# Recognizing Backbone and Small Side Chains on an Endospore Appendage Protein

A surface without charged side chains offers no salt bridges. That was the problem at this site on the Endospore appendages core domain-containing protein, where strands and loops rich in glycine, alanine and threonine presented mainly backbone groups, hydroxyls and nonpolar patches to a nanobody.

Target sequence: MENYSANLSCCANSQKNIVQDKVCINWTASAAPAIIYADNIAQDIYASGYLKVDTGTGPVTLVFYSGGIGGTAVETITVATGSGASFTVRRFDTVTILGTASAETGEFCMTIRYTLI

Starting nanobody: EVQLVESGGGVVQPGGSLRLSCAASGFTVSNKVMYWYRQAAGIERELIARIVNDENLFYVDSVKGRFTISRDNSENTMYLQMNSLRAEDTGLYYCAKLNPNPESPDDLYIWGQGTLVTVSS

Structure prediction before any mutation:
Amino acid sequence: MENYSANLSCCANSQKNIVQDKVCINWTASAAPAIIYADNIAQDIYASGYLKVDTGTGPVTLVFYSGGIGGTAVETITVATGSGASFTVRRFDTVTILGTASAETGEFCMTIRYTLI
Amino acid sequence: EVQLVESGGGVVQPGGSLRLSCAASGFTVSNKVMYWYRQAAGIERELIARIVNDENLFYVDSVKGRFTISRDNSENTMYLQMNSLRAEDTGLYYCAKLNPNPESPDDLYIWGQGTLVTVSS
């Protein structure tokens, strides 16, 4: 029987290997990419969450990568300033945020789910 | 091995046009976020254009309306069409993509060697 390191999900006891982890940050974006999430987990993950863009000219784009930063862009989400968007994305390991020269700011939150086995 | 090779630079008079090419090998340009940077003498490299996909293009204000970024997936090549060139557009132009295996913060991008654009009368 494989050991769990921790139960981070809403799921039941050790017979279920689903981990649920919530990540939230305030971010500042520019035209150059910034990494806002990078996982070192070898498992397929999926996540749901939101991006909210508070200030700046916009728009702001999230890019979800599979295969590390600069790998395959499996999903992109573009949000105007003053707006938000929710998402569900699977099979990614890295998220970057792209803005404009105006130094946009906002909030990014997601709940990540994966199995440990 | 991942490589980017820029070409198409040269000497052109103000108001002229050039098309830069960025030929990629070791990866496919489709579904990659790719960039054009330029560097004038004595200044840090500056981002001038970015392509996420055909519907998500970014240009800095100084080139917006004059430059067009595009890519041709069948040729595995990204392009920068530069029209209405000005003296301040003179510099070394680089294409770039994010490095999937950076060993340090200074290793964030994979760069080409650059192609020189000179705008002079």

All structures and outcomes described here were computed, and none was measured in an experiment. Numbering is sequential along each chain, not by an antibody scheme, and residues belong to the binder unless marked as the target's. Each variant was made from, and compared with, the best design so far, called the parent sequence.

## N53Y/F58T

In CDR2, N53 grazed target T76, while F58 rested against target A31 and T100. The prediction for N53Y/F58T was severely impaired binding. No reliable complex emerged. Losing the aromatic ring may have cost packing, although the added bulk at 53 could also have interfered.

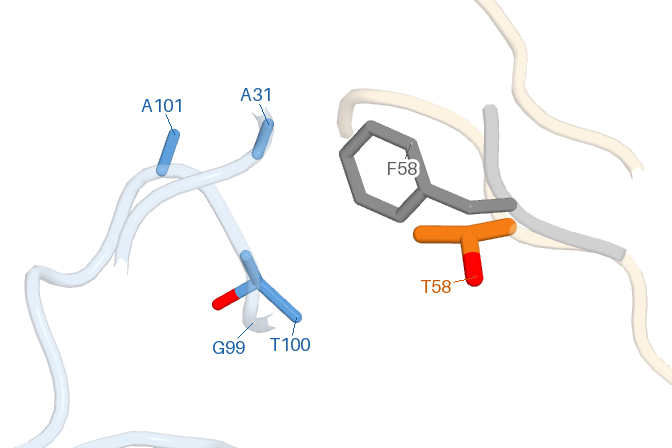
F58T beside target A31, G99, T100 and A101, with the old side chain gray, the new one orange and target residues blue. Dashes in these pictures mark polar contacts in a single prediction; the text follows the consensus of the predictions, so the two can differ.

## V52H/P100F

V52 in CDR2 lay against target T76, and P100 in CDR3 skimmed target G67 and I69. With V52H/P100F, modelled binding worsened greatly. The binder could not be placed with confidence; either larger ring might have crowded the interface.

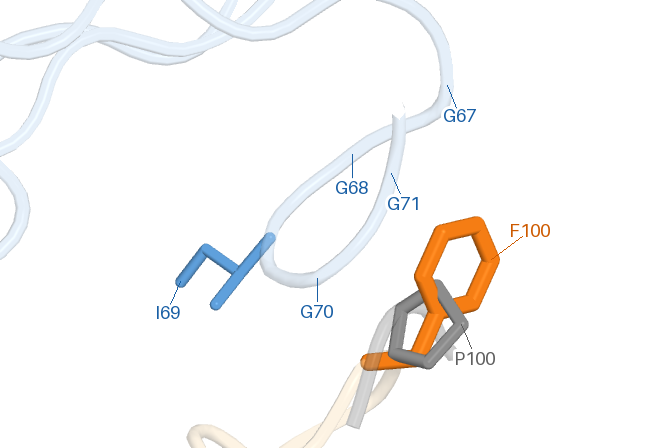
P100F beside target G67, G68, I69, G70 and G71.

## R50E/P102M

R50 in CDR2 hydrogen-bonded to the backbone of target A31 and G99 and leaned on target L98, while P102 in CDR3 brushed target I69. For R50E/P102M, computed binding was sharply down. The geometry was uncertain, but glutamate cannot donate hydrogen bonds to backbone carbonyls, a plausible cost alongside any from replacing proline.

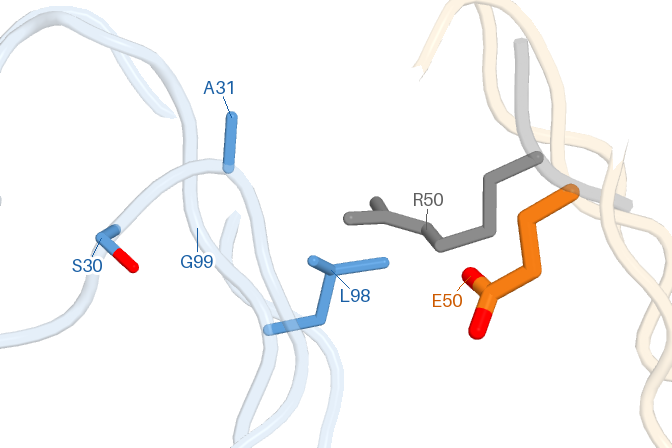
R50E beside target S30, A31, L98 and G99.

## K32R/N99R

K32 in CDR1 lay against target G71, and N99 in CDR3 just reached target I69. K32R/N99R was predicted to bind more tightly and became the parent sequence.

R32 hydrogen-bonded to target T72 and the backbone of target G70, and packed against target G71 and T72. R99 only skimmed target I69 and G70. Elsewhere, L108 met target P33 and V33 left target V63. Arginine's branched array of donors probably suited the exposed loop backbone, though this pair did not isolate its contribution.

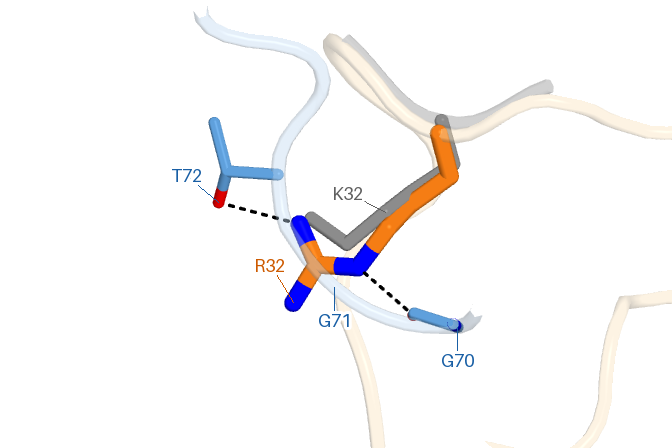
K32R beside target G70, G71 and T72.

## L98G/D106E

In CDR3, the binder's L98 packed against target P33 and I69, whereas D106 had no lasting contact. L98G/D106E made for a much worse predicted binder. Without a dependable structure, contacts could not explain the loss or assign it to either change.

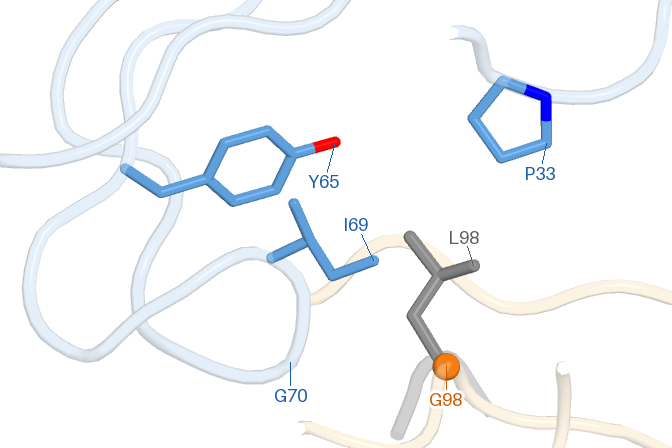
Binder L98G, laid onto the parent's pose, beside target P33, Y65, I69 and G70.

## N31I/F58P

N31 in CDR1 shared a backbone-to-backbone hydrogen bond with target A73, and F58 covered target A31 and T100. The N31I/F58P variant lost much of its predicted affinity, and its placement was unresolved. Proline removes both the aromatic face and a backbone NH, which may have disturbed CDR2; isoleucine's share was unknown.

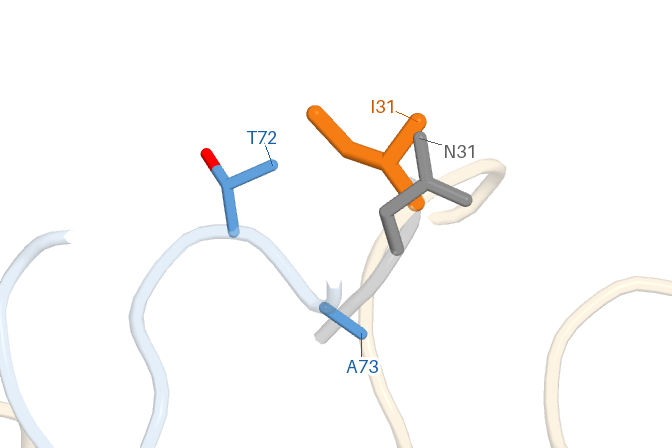
N31I beside target T72 and A73.

## N31D/F58N

This pair also replaced N31, bonded to target A73, and F58, seated on target A31 and T100. The calculation for N31D/F58N gave greatly impaired binding.

D31 kept the backbone bond, but N58 merely grazed target G99 and T100. R32 let go of target T72, and V33 shifted from target Y65 to target V63, while N53 gained a hydrogen bond to target T76. Lost aromatic packing was a likely contributor, though the new charge could also have mattered.

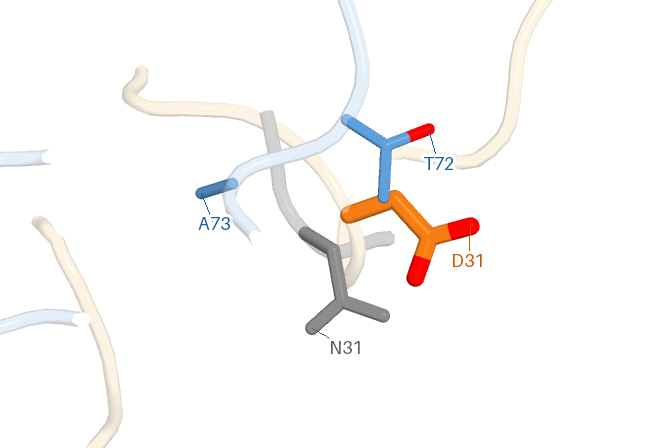
N31D beside target T72 and A73.

## R99H/L108I

In CDR3, R99 brushed target I69 and G70, and L108 rested on target P33. With R99H/L108I, modelled binding roughly held, and the parent sequence was retained. H99 remained peripheral, while I108 reached both target P33 and I69. Exchanging leucine for its isomer apparently preserved the nonpolar fit.

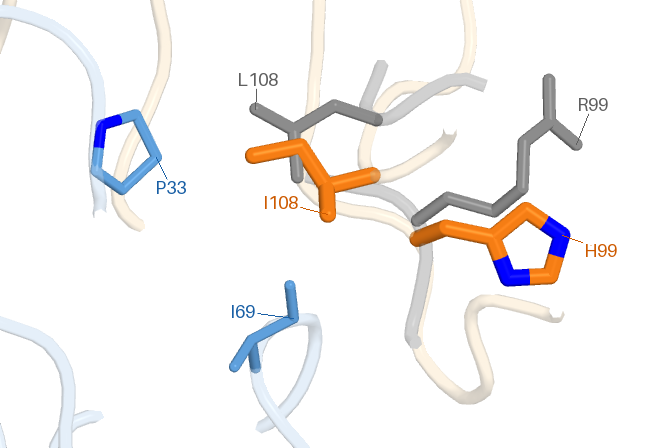
L108I and R99H with target P33 and I69.

## R50L/N56Q

R50 bridged the backbone of target A31 and G99, and N56 in CDR2 hydrogen-bonded to target strand residues T61 and T78. For R50L/N56Q, predicted binding was steeply down. No trustworthy arrangement was found. Leucine lacks arginine's donors, and glutamine may have been too long for the paired threonines.

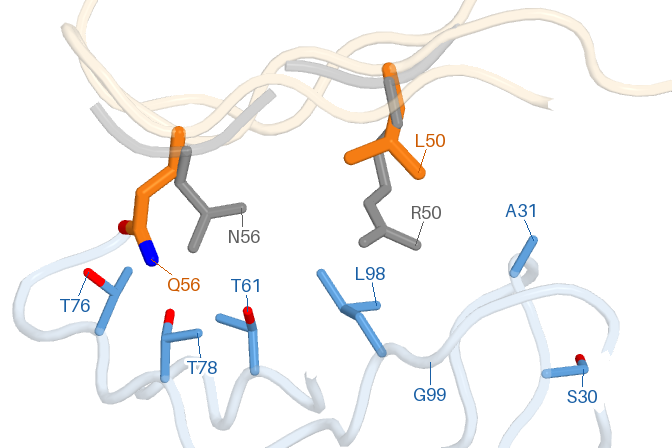
R50L/N56Q, laid onto the parent's pose, with target S30, A31, T61, T76, T78, L98 and G99.

## Y35A/Y109F

Y35 in CDR1 packed against target P33, while Y109 in CDR3 lightly touched target A32 and P33. Y35A/Y109F was expected to bind more loosely than the parent sequence. F109 settled against target P33, but A35 made no steady contact. Aromatic faces pair well with proline rings, so removing the one at 35 was the likelier cause.

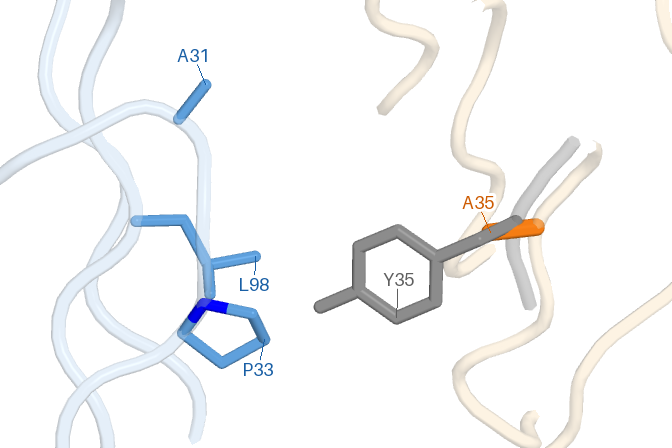
Y35A beside target A31, P33 and L98.

## Y35N/N56R

Y35 lay against target P33, and N56 linked target T61 and T78. In the prediction, Y35N/N56R made for a far worse binder, with no well-defined complex. The missing ring, an oversized arginine beside the threonines, or both could have been responsible.

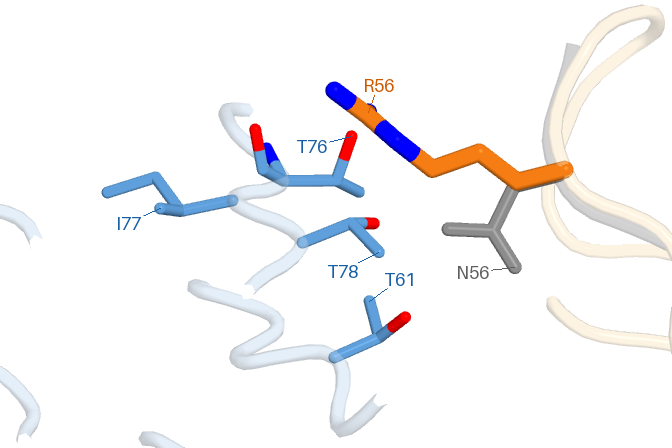
N56R, laid onto the parent's pose, beside target T61, T76, I77 and T78.

## R32H/R99N

R32 engaged target G70, G71 and T72, while R99 skimmed target I69 and G70. The R32H/R99N variant kept about the same computed affinity and was not carried forward.

H32 hydrogen-bonded to the backbone of target G70 and G71, and N99 stayed marginal. V33 traded target Y65 for target V63, P100 met target G70, and P102 and L108 lost their packing. Histidine seemed an adequate backbone partner, and arginine at 99 dispensable.

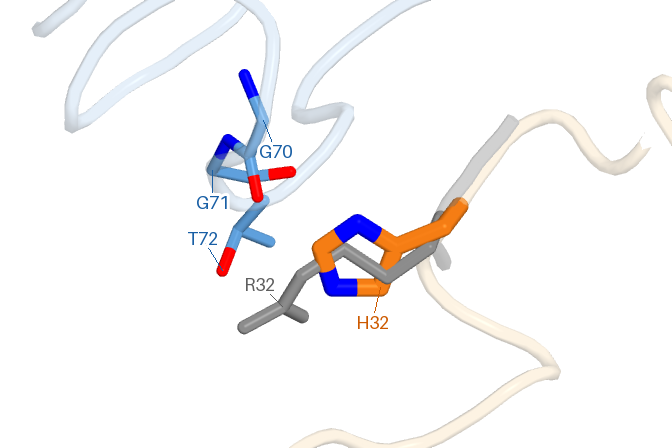
R32H beside target G70, G71 and T72.

## L98G/E103L

The binder's L98 sat against target P33 and I69, while E103, also in CDR3, had no persistent contact. The prediction for L98G/E103L was greatly improved binding, and this became the parent sequence.

G98 only brushed target I69 and G70, and L103 found no steady partner. However, L108 now packed against target I69, and Y109 against target P33. Glycine may have let CDR3 settle differently. Yet L98G had fared very poorly alongside D106E, so the accompanying change evidently mattered, in a way direct contacts did not explain.

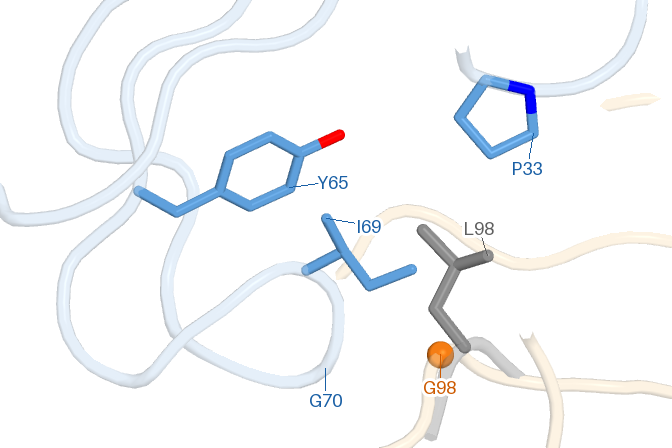
Binder L98G beside target P33, Y65, I69 and G70.

## F58Y/G98L

F58 covered target A31 and T100, and G98 grazed target I69 and G70. With F58Y/G98L, modelled binding worsened sharply.

Y58 kept the same partners, and the restored leucine regained target P33 and I69. Meanwhile, R32 lost target T72, and V33 moved from target Y65 to target V63. Bulk at 98 may have displaced neighbouring contacts in this background, but a penalty from tyrosine's hydroxyl could not be excluded.

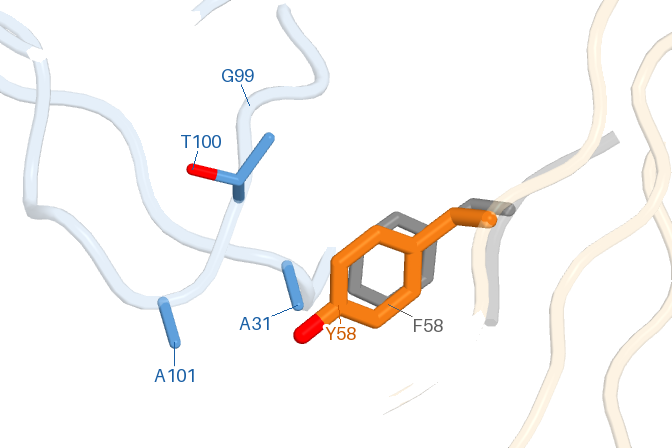
F58Y beside target A31, G99, T100 and A101.

## R50M/L108M

R50 bonded to the backbone of target A31 and G99 and lay along target L98; L108 touched target P33 and I69. For R50M/L108M, computed binding was down.

M50 retained only the packing on target L98, and M108 contacted target I35 and I69. L47 and V52 gained packing, but N31 lost its bond to target A73 and R32 its hold on target T72. Extra nonpolar contact apparently could not replace the hydrogen bonds.

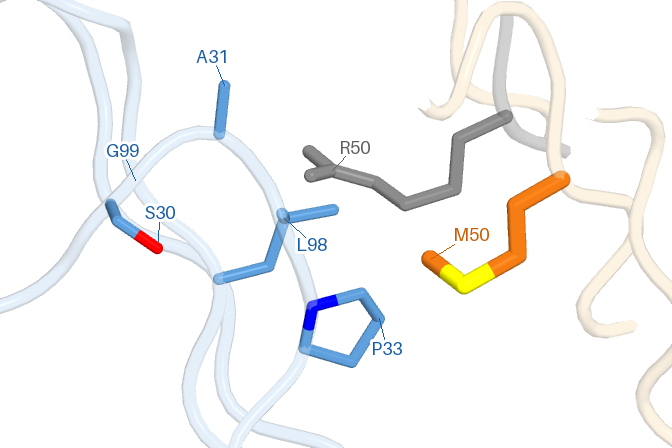
R50M beside target S30, A31, P33, L98 and G99.

## R99H/Y109G

R99 lightly touched target I69 and G70, and Y109 rested on target P33. R99H/Y109G was predicted to bind far more loosely than the parent sequence. H99 kept the glancing contacts, G109 had no stable partner, and L108 left target I69. Since R99H had been tolerated alongside L108I, losing the aromatic ring was the more probable cause.

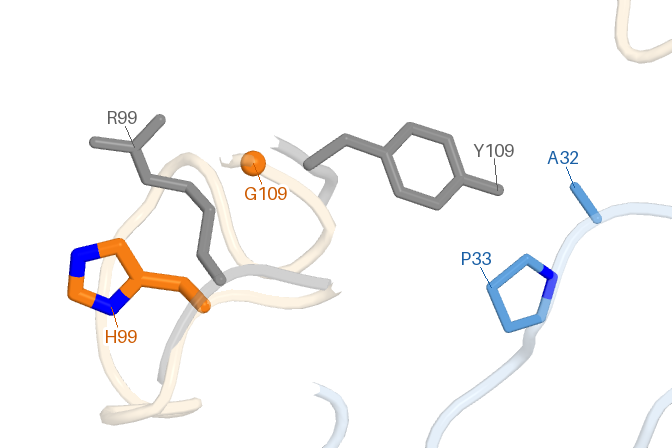
R99H and Y109G with target A32 and P33.

## The design carrying K32R/L98G/N99R/E103L

The best design overall combined K32R/N99R with L98G/E103L. It was predicted to bind far better than the starting nanobody, through a confidently modelled interface.

Final sequence: EVQLVESGGGVVQPGGSLRLSCAASGFTVSNRVMYWYRQAAGIERELIARIVNDENLFYVDSVKGRFTISRDNSENTMYLQMNSLRAEDTGLYYCAKGRPNPLSPDDLYIWGQGTLVTVSS

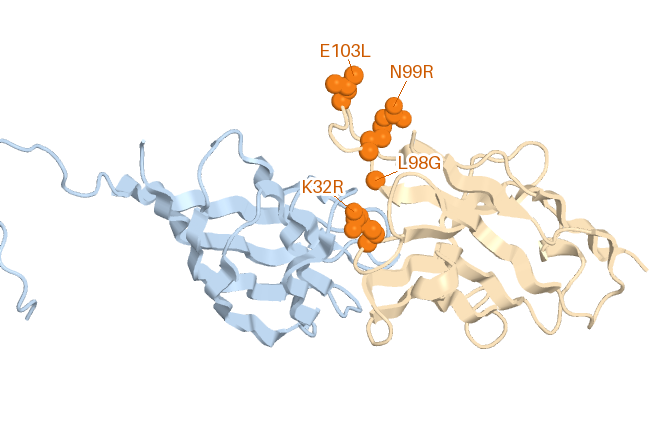
The final complex, with the target pale blue, the binder pale orange and side chains differing from the start as orange spheres.

## What the site asked of a binder

The predictions favored hydrogen-bond donors facing the target's loop backbone: arginine at 50 for target A31 and G99, and arginine or histidine at 32 for target G70, which the unvaried K97 also bound. A short amide at 56 linked target T61 and T78, while the backbone at 31 paired with target A73.

For packing, they favored aromatic rings at 35 and 109 around target P33, phenylalanine at 58 over target A31 and T100, and leucine or isoleucine at 108. Position 99 was permissive, whereas glycine at 98 was favored with E103L but not with D106E.

The changes to avoid, on these predictions, were removing the donors at 50, stripping away the aromatic rings and lengthening the side chain at 56. Because changes came in pairs, each of these preferences remained an inference.